# A nanobody against an OmpR/PhoB-type domain

The starting design is a nanobody that sits with its CDR2 loop against helices of the target and its CDR3 along the edge of a strand. The target is an OmpR/PhoB-type domain-containing protein from Bacteroidota. All structures and outcomes here are computed predictions, not measurements.

Target sequence: MNMQTEFKIGDYVFDFRKRTLTYGGETRKLTTREAELLLIFCENMGELVERSFILKKLWGYDDFFNARSMDVFITKLRKYLGQDENVQLCNVRGKGYKLVTDKSC

Starting nanobody: EVQLVESGGGLVQPGGSLRLSCAASGFDFHLYVMSWVRQAPGKGLEWIGRIIVLSVTKYNPSLQSLVTISRDNSKNTLYLQMNSLRAEDTATYYCARRSNVTYELDYWGQGTTVTVSS

The predicted pose of the binder on its target:
Amino acid sequence: MNMQTEFKIGDYVFDFRKRTLTYGGETRKLTTREAELLLIFCENMGELVERSFILKKLWGYDDFFNARSMDVFITKLRKYLGQDENVQLCNVRGKGYKLVTDKSC
Amino acid sequence: EVQLVESGGGLVQPGGSLRLSCAASGFDFHLYVMSWVRQAPGKGLEWIGRIIVLSVTKYNPSLQSLVTISRDNSKNTLYLQMNSLRAEDTATYYCARRSNVTYELDYWGQGTTVTVSS
């Protein structure tokens, strides 16, 4: 395992540099935006990440159209992470999201 | 082998400033969240803050006006800038790495001691 570039998300292995997400020997290639978004959640594992922070960081500013674009990527990440029942990308009261690996939503 | 070595501690007068460094080796520094933690004599550990891979910081609210964390990935070095120091800031200061597997602090330096006294 190349520990230098990888994050463990439950049973997933996320490699930010390669933009890959691996589960059970199967590897998915992520787009740049998908990988950037997942990195933010990994850096803040188990903590609230506010919608406005994400929008400002990755889209430059928080507006209606960027919020809709972000929602698409959130939906994609939830689908990609669906094979591990303990991994959840939770909504936090309309404030933002939290990635957990212990079913704690 | 993962190593973290803090430096820059010493004696400083109240109101003074000090910059601590943490030299990192044995791992791909730029891919890790790094933290500063301190321990005053006879007290428990107090988290100061952390800096993520993209250089965004988060601080202990009680300390955020006093401290700034930065990193230089080309030098594998983490920094803690402290300003307006008070006697209560006397402590041993540690840098620590957050595991990308467990998300807990897994490697710590030996610490550098800061004494704030007249």
């Amino acid at each position: 395992m190349n520990m230098q570039t990888e994050f463990k998300i439950g049973d997933y292995v996320f490699d930010f540099r390669k933009r890959t997400l691996t589960y059970g020997g199967e590897t998915r290639k992520l787009t740049t935006r998908e990988a950037e978004l997942l990195l933010i959640f990994c850096e803040n594992m188990g903590e609230l990440v506010e919608r406005s922070f994400i929008l400002k960081k990755l889209w430059g500013y928080d507006d209606f159209f960027n919020a809709r674009s972000m929602d698409v990527f959130i939906t994609k990440l939830r689908k990609y992470l669906g094979q591990d029942e303990n991994v959840q990308l939770c909504n936090v009261r309309g404030k933002g999201y939290k990635l957990v690996t212990d079913k704690s939503c | 082998e993962v190593q973290l070595v803090e430096s820059g501690g010493g004696l400083v007068q109240p109101g003074g400033s000090l910059r601590l460094s943490c030299a990192a080796s044995g791992f791909d520094f730029h891919l890790y969240v790094m933290s500063w933690v301190r321990q005053a004599p006879g007290k428990g550990l107090e988290w100061i803050g952390r800096i993520i891979v993209l250089s965004v910081t988060k601080y202990n609210p009680s300390l955020q006006s006093l401290v700034t964390i930065s990193r230089d990935n080309s030098k594998n070095t983490l920094y803690l800038q402290m300003n307006s120091l008070r006697a209560e800031d006397t402590a041993t200061y540690y840098c620590a790495r957050r595991s990308n597997v467990t998300y807990e602090l897994d490697y710590w330096g030996q610490g550098t001691t800061v004494t704030v006294s007249s």

Numbering runs sequentially along each chain, not by an antibody scheme. Binder residues Ile52, Val53 and Arg98 gather around the target's Glu43, while Arg50 and Lys58 reach its Asn44 and Glu47. In CDR3, Asn100, Val101 and Tyr103 meet target Lys8, and in CDR1, Leu31 rests on target Thr5. Each candidate is built on the best design so far, the template, and compared with it.

## Around the target's Glu43

The first candidate puts methionine in place of Val33, a CDR1 residue that only grazes target Glu43. It ranks about level with the template, which is kept. The methionine finds no lasting contact, so its extra length apparently goes unused.

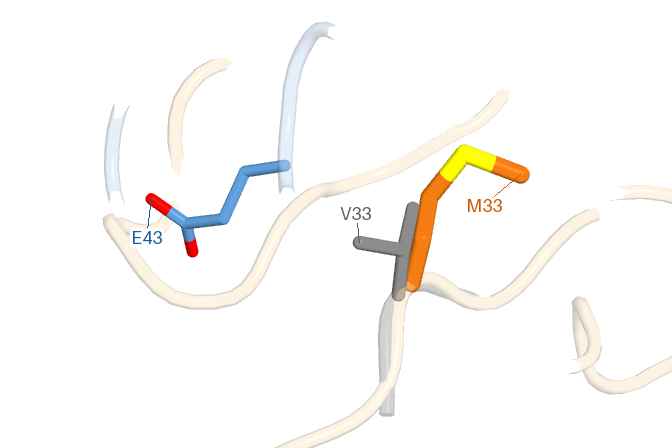
Methionine in place of Val33 beside target Glu43, with the old side chain gray, the new one orange and the target's residue blue. In every panel, a dashed line is a polar contact in that particular model; the discussion ignores those that don't recur across predictions.

Next comes histidine in place of Arg98, which lies against target Glu43 and hydrogen-bonds to the backbone of Cys42 and Glu43. This candidate ranks far lower and is dropped. It has no reliable pose, but histidine is probably too short to reach the carbonyls at the end of that helix.

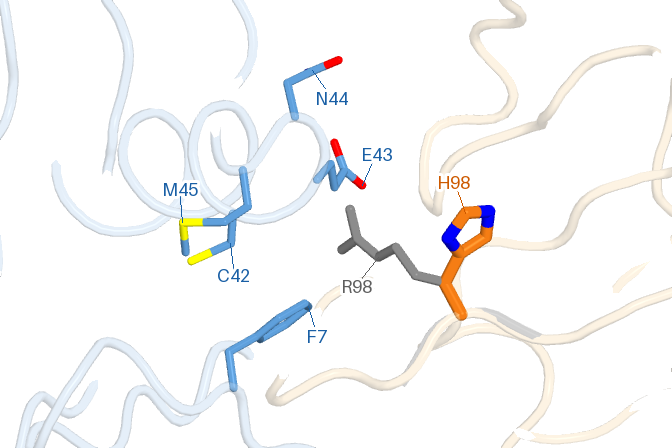
Histidine in place of Arg98, laid onto the template's pose near target Cys42, Glu43 and Asn44.

Alanine in place of Val53 arrives with tryptophan in place of Asn100. The valine touches target Glu43 and bonds to it through its own backbone, while the asparagine rests on target Phe7 and pairs backbone to backbone with Lys8. The pair is predicted to bind far worse. With no dependable pose, lost packing at one site cannot be told apart from crowding at the other.

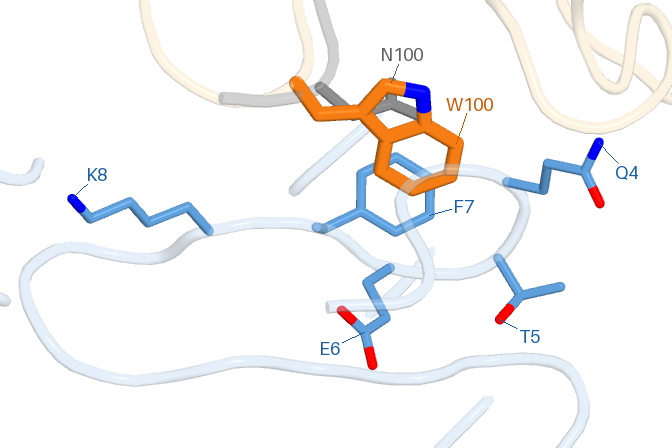
Tryptophan in place of Asn100, laid onto the template's pose along target Gln4 to Lys8.

Alanine in place of Ile52 shortens another side chain that leans on target Glu43. It ranks far higher and becomes the template. The alanine still touches Glu43, and now Val53 meets target Leu39, Tyr32 meets target Thr5, and the Leu54 backbone bonds to target Lys57. The bulky isoleucine may have kept the loops from settling against the surface.

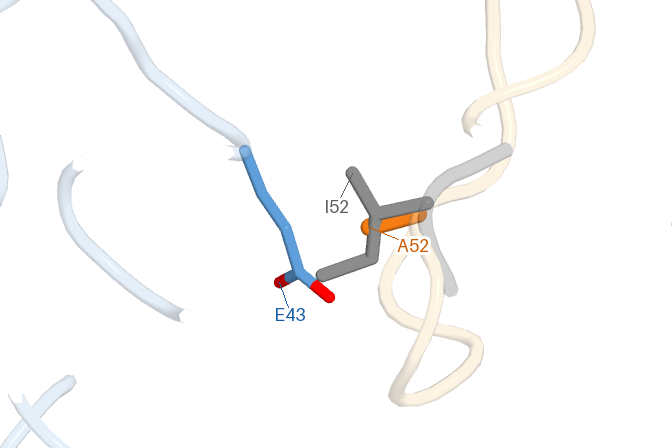
Alanine in place of Ile52 beside target Glu43.

## The strand edge and the end of the helix

The binder's Tyr103 hydrogen-bonds to the backbone of target Lys8 and lies against Met45. With asparagine in place of Tyr103, the candidate is far inferior by the score and cannot be placed with confidence. Asparagine can also donate a hydrogen bond, but it probably lacks the reach and ring surface to serve both partners.

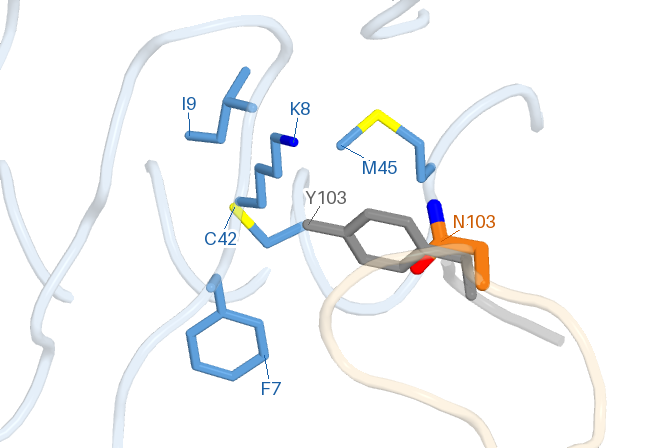
Asparagine in place of Tyr103 near target Lys8, Cys42 and Met45.

The next candidate carries lysine in place of Arg50 and leucine in place of Asn100. In the template, Arg50 bonds to target Asn44 and forms a salt bridge with Glu47, while Asn100 touches target Phe7 and bonds to the backbone of Thr5 and Lys8. It ranks far lower. Both new residues keep their partners, though leucine only rests against Thr5. However, the pose shifts, Tyr32 leaves target Thr5, and Val53 loses its packing against target Leu39 and Glu43. Either mutation could be responsible.

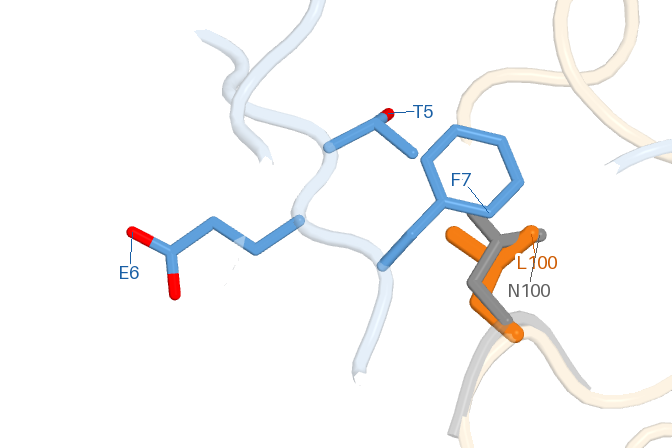
Leucine in place of Asn100 near target Thr5, Glu6 and Phe7.

## CDR2 against the helices

Glycine in place of Leu54 changes a residue that nestles among target Leu39, Ile40 and Lys57, its backbone bonded to Glu43 and Lys57. Predicted binding is far worse, and no convincing pose emerges. Glycine gives up the hydrophobic side chain and probably loosens the turn that presents those backbone groups.

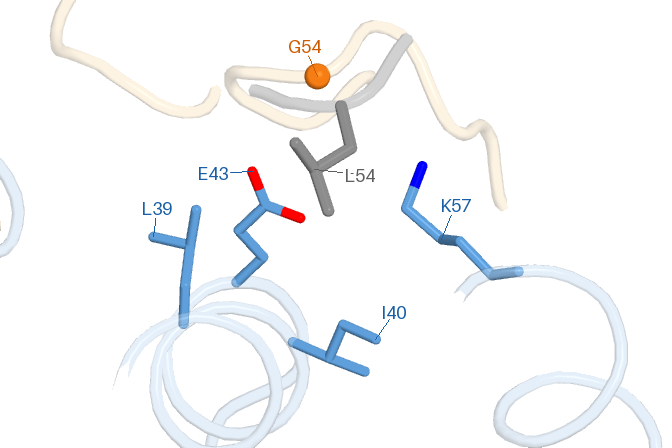
Glycine in place of Leu54 among target Leu39, Ile40, Glu43 and Lys57.

Proline in place of Val56 alters a residue that touches target Phe53 and Lys57. This candidate ranks higher and takes over as template. Proline keeps only Phe53, and the interface readjusts: Leu31 gains target Phe16, Leu54 gains target Glu36, and Arg50 trades its salt bridge for a bond to the target's Glu43 backbone. Tyr32 and Val53 stop packing against target Thr5 and Glu43, respectively. Perhaps the turn sits more easily without a beta-branched valine, though these mixed changes do not settle the cause.

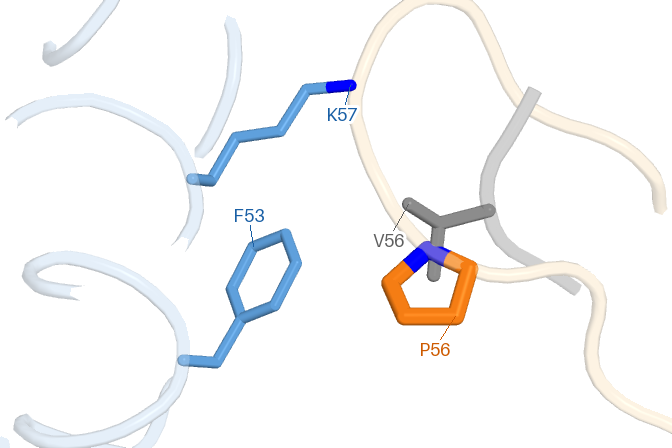
Proline in place of Val56 beside target Phe53 and Lys57.

Then comes tryptophan in place of Pro56, whose partner is target Phe53. The ranking barely moves, so proline stays. Tryptophan spreads over target Glu43, Asn44, Phe53 and Lys57 and hydrogen-bonds to Glu43, while most of the preceding readjustment reverses. The position seems to accept very different shapes, and more local contact brings no evident gain.

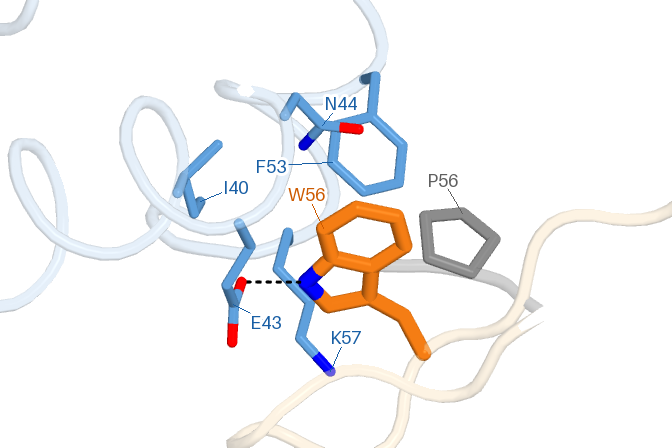
Tryptophan in place of Pro56 near target Glu43, Asn44, Phe53 and Lys57.

## Across the three loops

Asparagine in place of Val33, which now rests on target Glu43, is combined with glutamate in place of Asn100, the partner of target Phe7 and Lys8. The result is far inferior by the score. The pose moves, neither new residue holds a contact, and Leu31, Ala52 and Tyr103 lose target Phe16, Glu43 and Cys42, respectively. A negative charge may be unwelcome near the target's glutamates, but the polar residue at 33 could matter too.

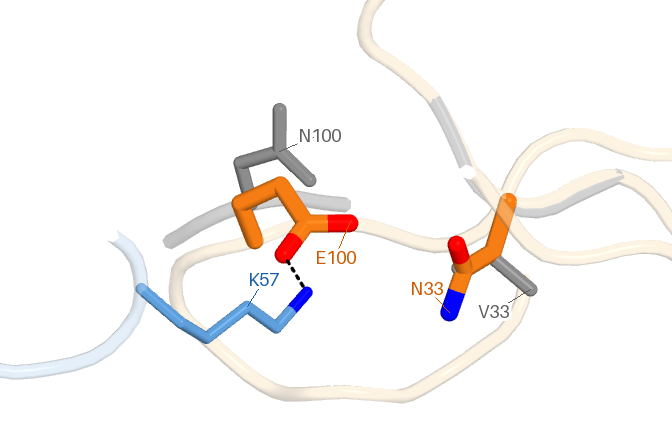
Glutamate in place of Asn100 and asparagine in place of Val33, with the old binder laid onto the new pose and target Lys57 drawn.

Another candidate has leucine in place of Pro56 and methionine in place of Tyr103. The proline touches target Phe53, and the tyrosine lies against target Lys8, Cys42 and Met45 while bonding to the Lys8 backbone. It is predicted to bind far worse, with no trustworthy pose. Losing the tyrosine is the likelier cause, given the earlier asparagine there, although the leucine cannot be cleared.

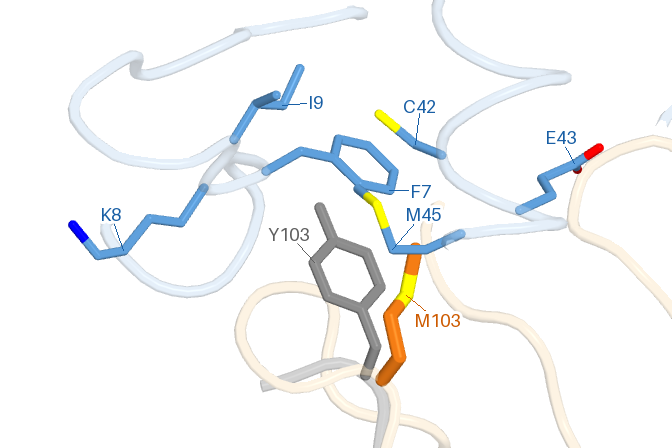
Methionine in place of Tyr103, laid onto the template's pose near target Lys8, Cys42 and Met45.

Valine in place of Asp28 comes with leucine in place of Val53. The aspartate touches target Thr5 and forms a salt bridge with Arg17, while Val53 touches target Leu39 and bonds through its backbone to Glu43. The pair is superior by the score, and both mutations enter the template. Val28 rests on target Gln4, Leu53 keeps the backbone bond but not the packing, and Arg50 swings from the target's Glu43 backbone back to Glu47. The salt bridge to Arg17 appears dispensable, but neither mutation can be credited alone.

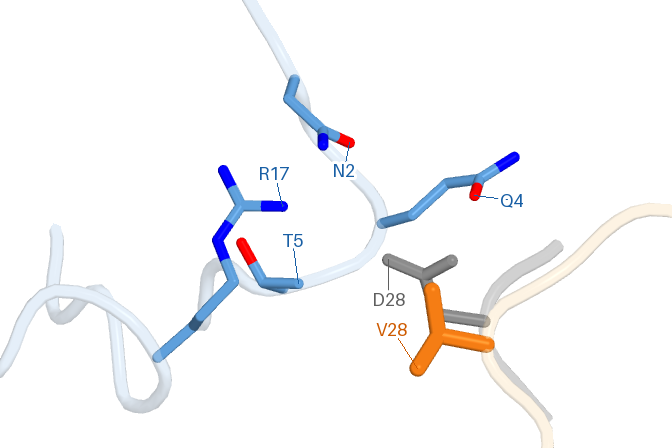
Valine in place of Asp28 near target Gln4, Thr5 and Arg17.

## The target's Glu47

Leucine in place of Lys58 replaces a residue that forms a salt bridge with target Glu47. Predicted binding is about the same, and the lysine is retained. Leucine makes no persistent contact, and Arg50 also leaves Glu47 for the target's Glu43 backbone. These charge pairs seem to add little, as is common where water competes for them.

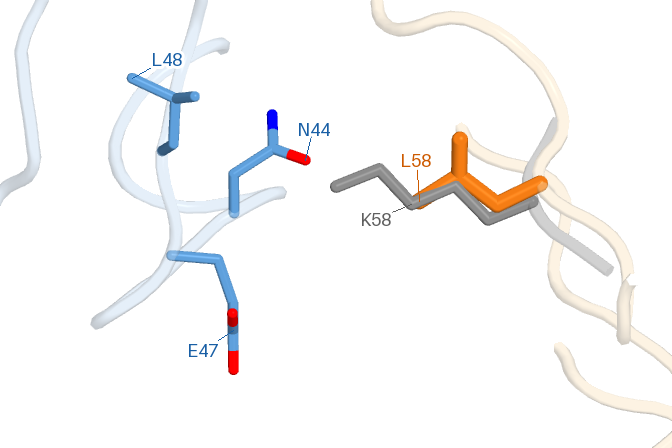
Leucine in place of Lys58 near target Asn44, Glu47 and Leu48.

## Along the target's N-terminal segment

Tryptophan in place of Asn100 returns, now with arginine in place of Val101. The asparagine contacts target Phe7 and the Lys8 backbone, and the valine leans on that same lysine. This candidate ranks lower. Tryptophan keeps the asparagine's contacts and adds target Cys42 and Glu43, and Leu31 reaches target Arg17. But Arg101 only brushes target Lys8, and Tyr103 loses its packing there. Repulsion between arginine and lysine is plausible, as is crowding by the tryptophan.

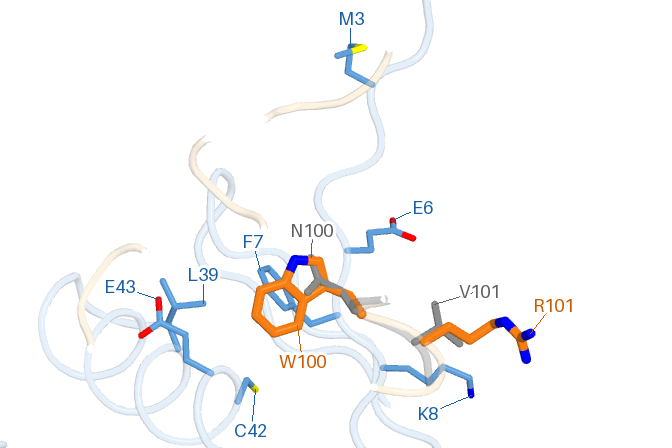
Tryptophan in place of Asn100 and arginine in place of Val101 near target Phe7, Lys8, Cys42 and Glu43.

Glutamine in place of Asn100 lengthens the amide beside target Phe7 and Lys8. The score is essentially unchanged, and so the template stands. Glutamine preserves those contacts and bonds to the backbone of target Gln4 and Glu6, while the Val28 backbone also bonds to Gln4. The cost of ordering and desolvating a longer side chain may cancel the gain.

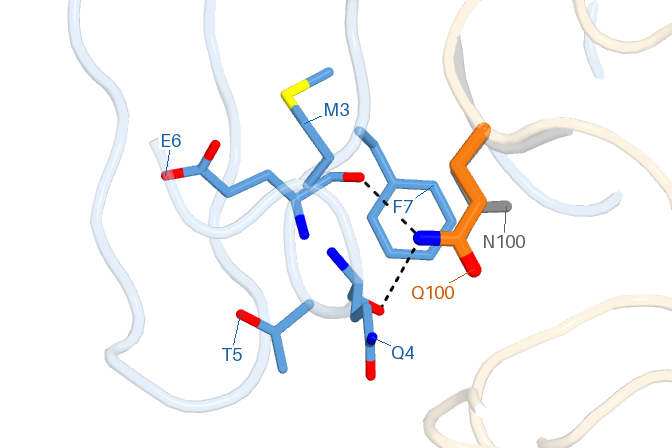
Glutamine in place of Asn100 near target Gln4, Glu6 and Phe7.

With isoleucine in place of Val101, the residue resting on target Lys8, the candidate ranks alongside the template and is not adopted. Isoleucine keeps Lys8 and reaches target Met1, but a chain terminus is probably too mobile to offer much.

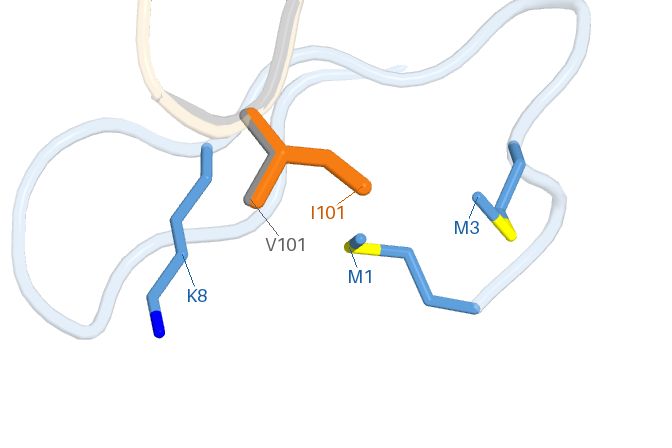
Isoleucine in place of Val101 near target Met1, Met3 and Lys8.

In CDR1, threonine in place of Val28 accompanies tyrosine in place of His30. The valine touches target Gln4, and the histidine has no stable partner. This candidate is predicted to bind about as well as the template, which stays. Threonine skims target Gln4, Thr5 and Arg17, and tyrosine just reaches Arg17, suggesting that both lie at the rim.

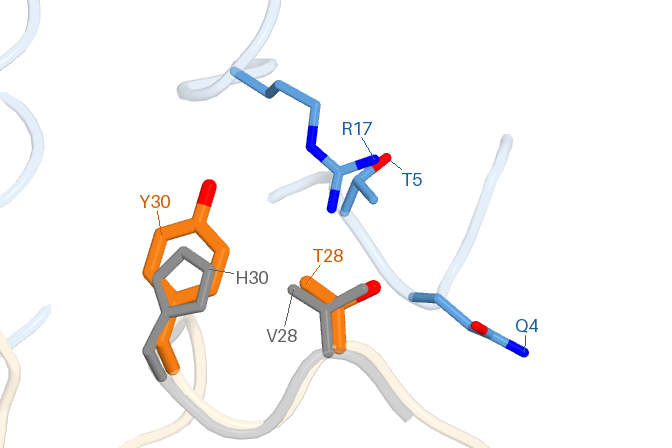
Threonine in place of Val28 and tyrosine in place of His30 near target Gln4, Thr5 and Arg17.

## The whole interface

The best design overall carries valine in place of Asp28, alanine in place of Ile52, leucine in place of Val53 and proline in place of Val56. It ranks far higher than the start, and its interface is predicted with confidence.

Final nanobody: EVQLVESGGGLVQPGGSLRLSCAASGFVFHLYVMSWVRQAPGKGLEWIGRIALLSPTKYNPSLQSLVTISRDNSKNTLYLQMNSLRAEDTATYYCARRSNVTYELDYWGQGTTVTVSS

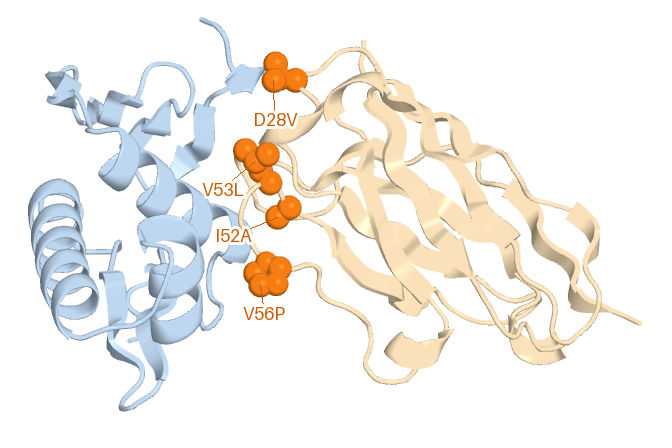
The final complex, with the target pale blue, the binder pale orange and the side chains that differ from the start as orange spheres.

The predictions favor a binder that surrounds target Glu43 and pairs with the strand at Lys8. Arginine at 98 reaches the carbonyls at the helix end, tyrosine at 103 links the target's Lys8 backbone to Cys42 and Met45, and leucine at 54 covers the hydrophobic patch at target Leu39 and Ile40. In the final model, binder Ser55 also hydrogen-bonds to target Glu43 and Asn44, though it is never varied.

Around that core, the predictions prefer a small side chain at binder position 52, proline or tryptophan over valine at 56, a neutral amide at 100 and a branched hydrophobic residue at 101. Valine at 28 and leucine at 53 are supported only as a pair. They disfavor shortening the side chains at 54, 98 or 103 and, less certainly because those mutations come in pairs, putting hydrophobic bulk or negative charge at 100 or positive charge at 101. Extra rim contacts and salt bridges to target Glu47 do little for predicted binding.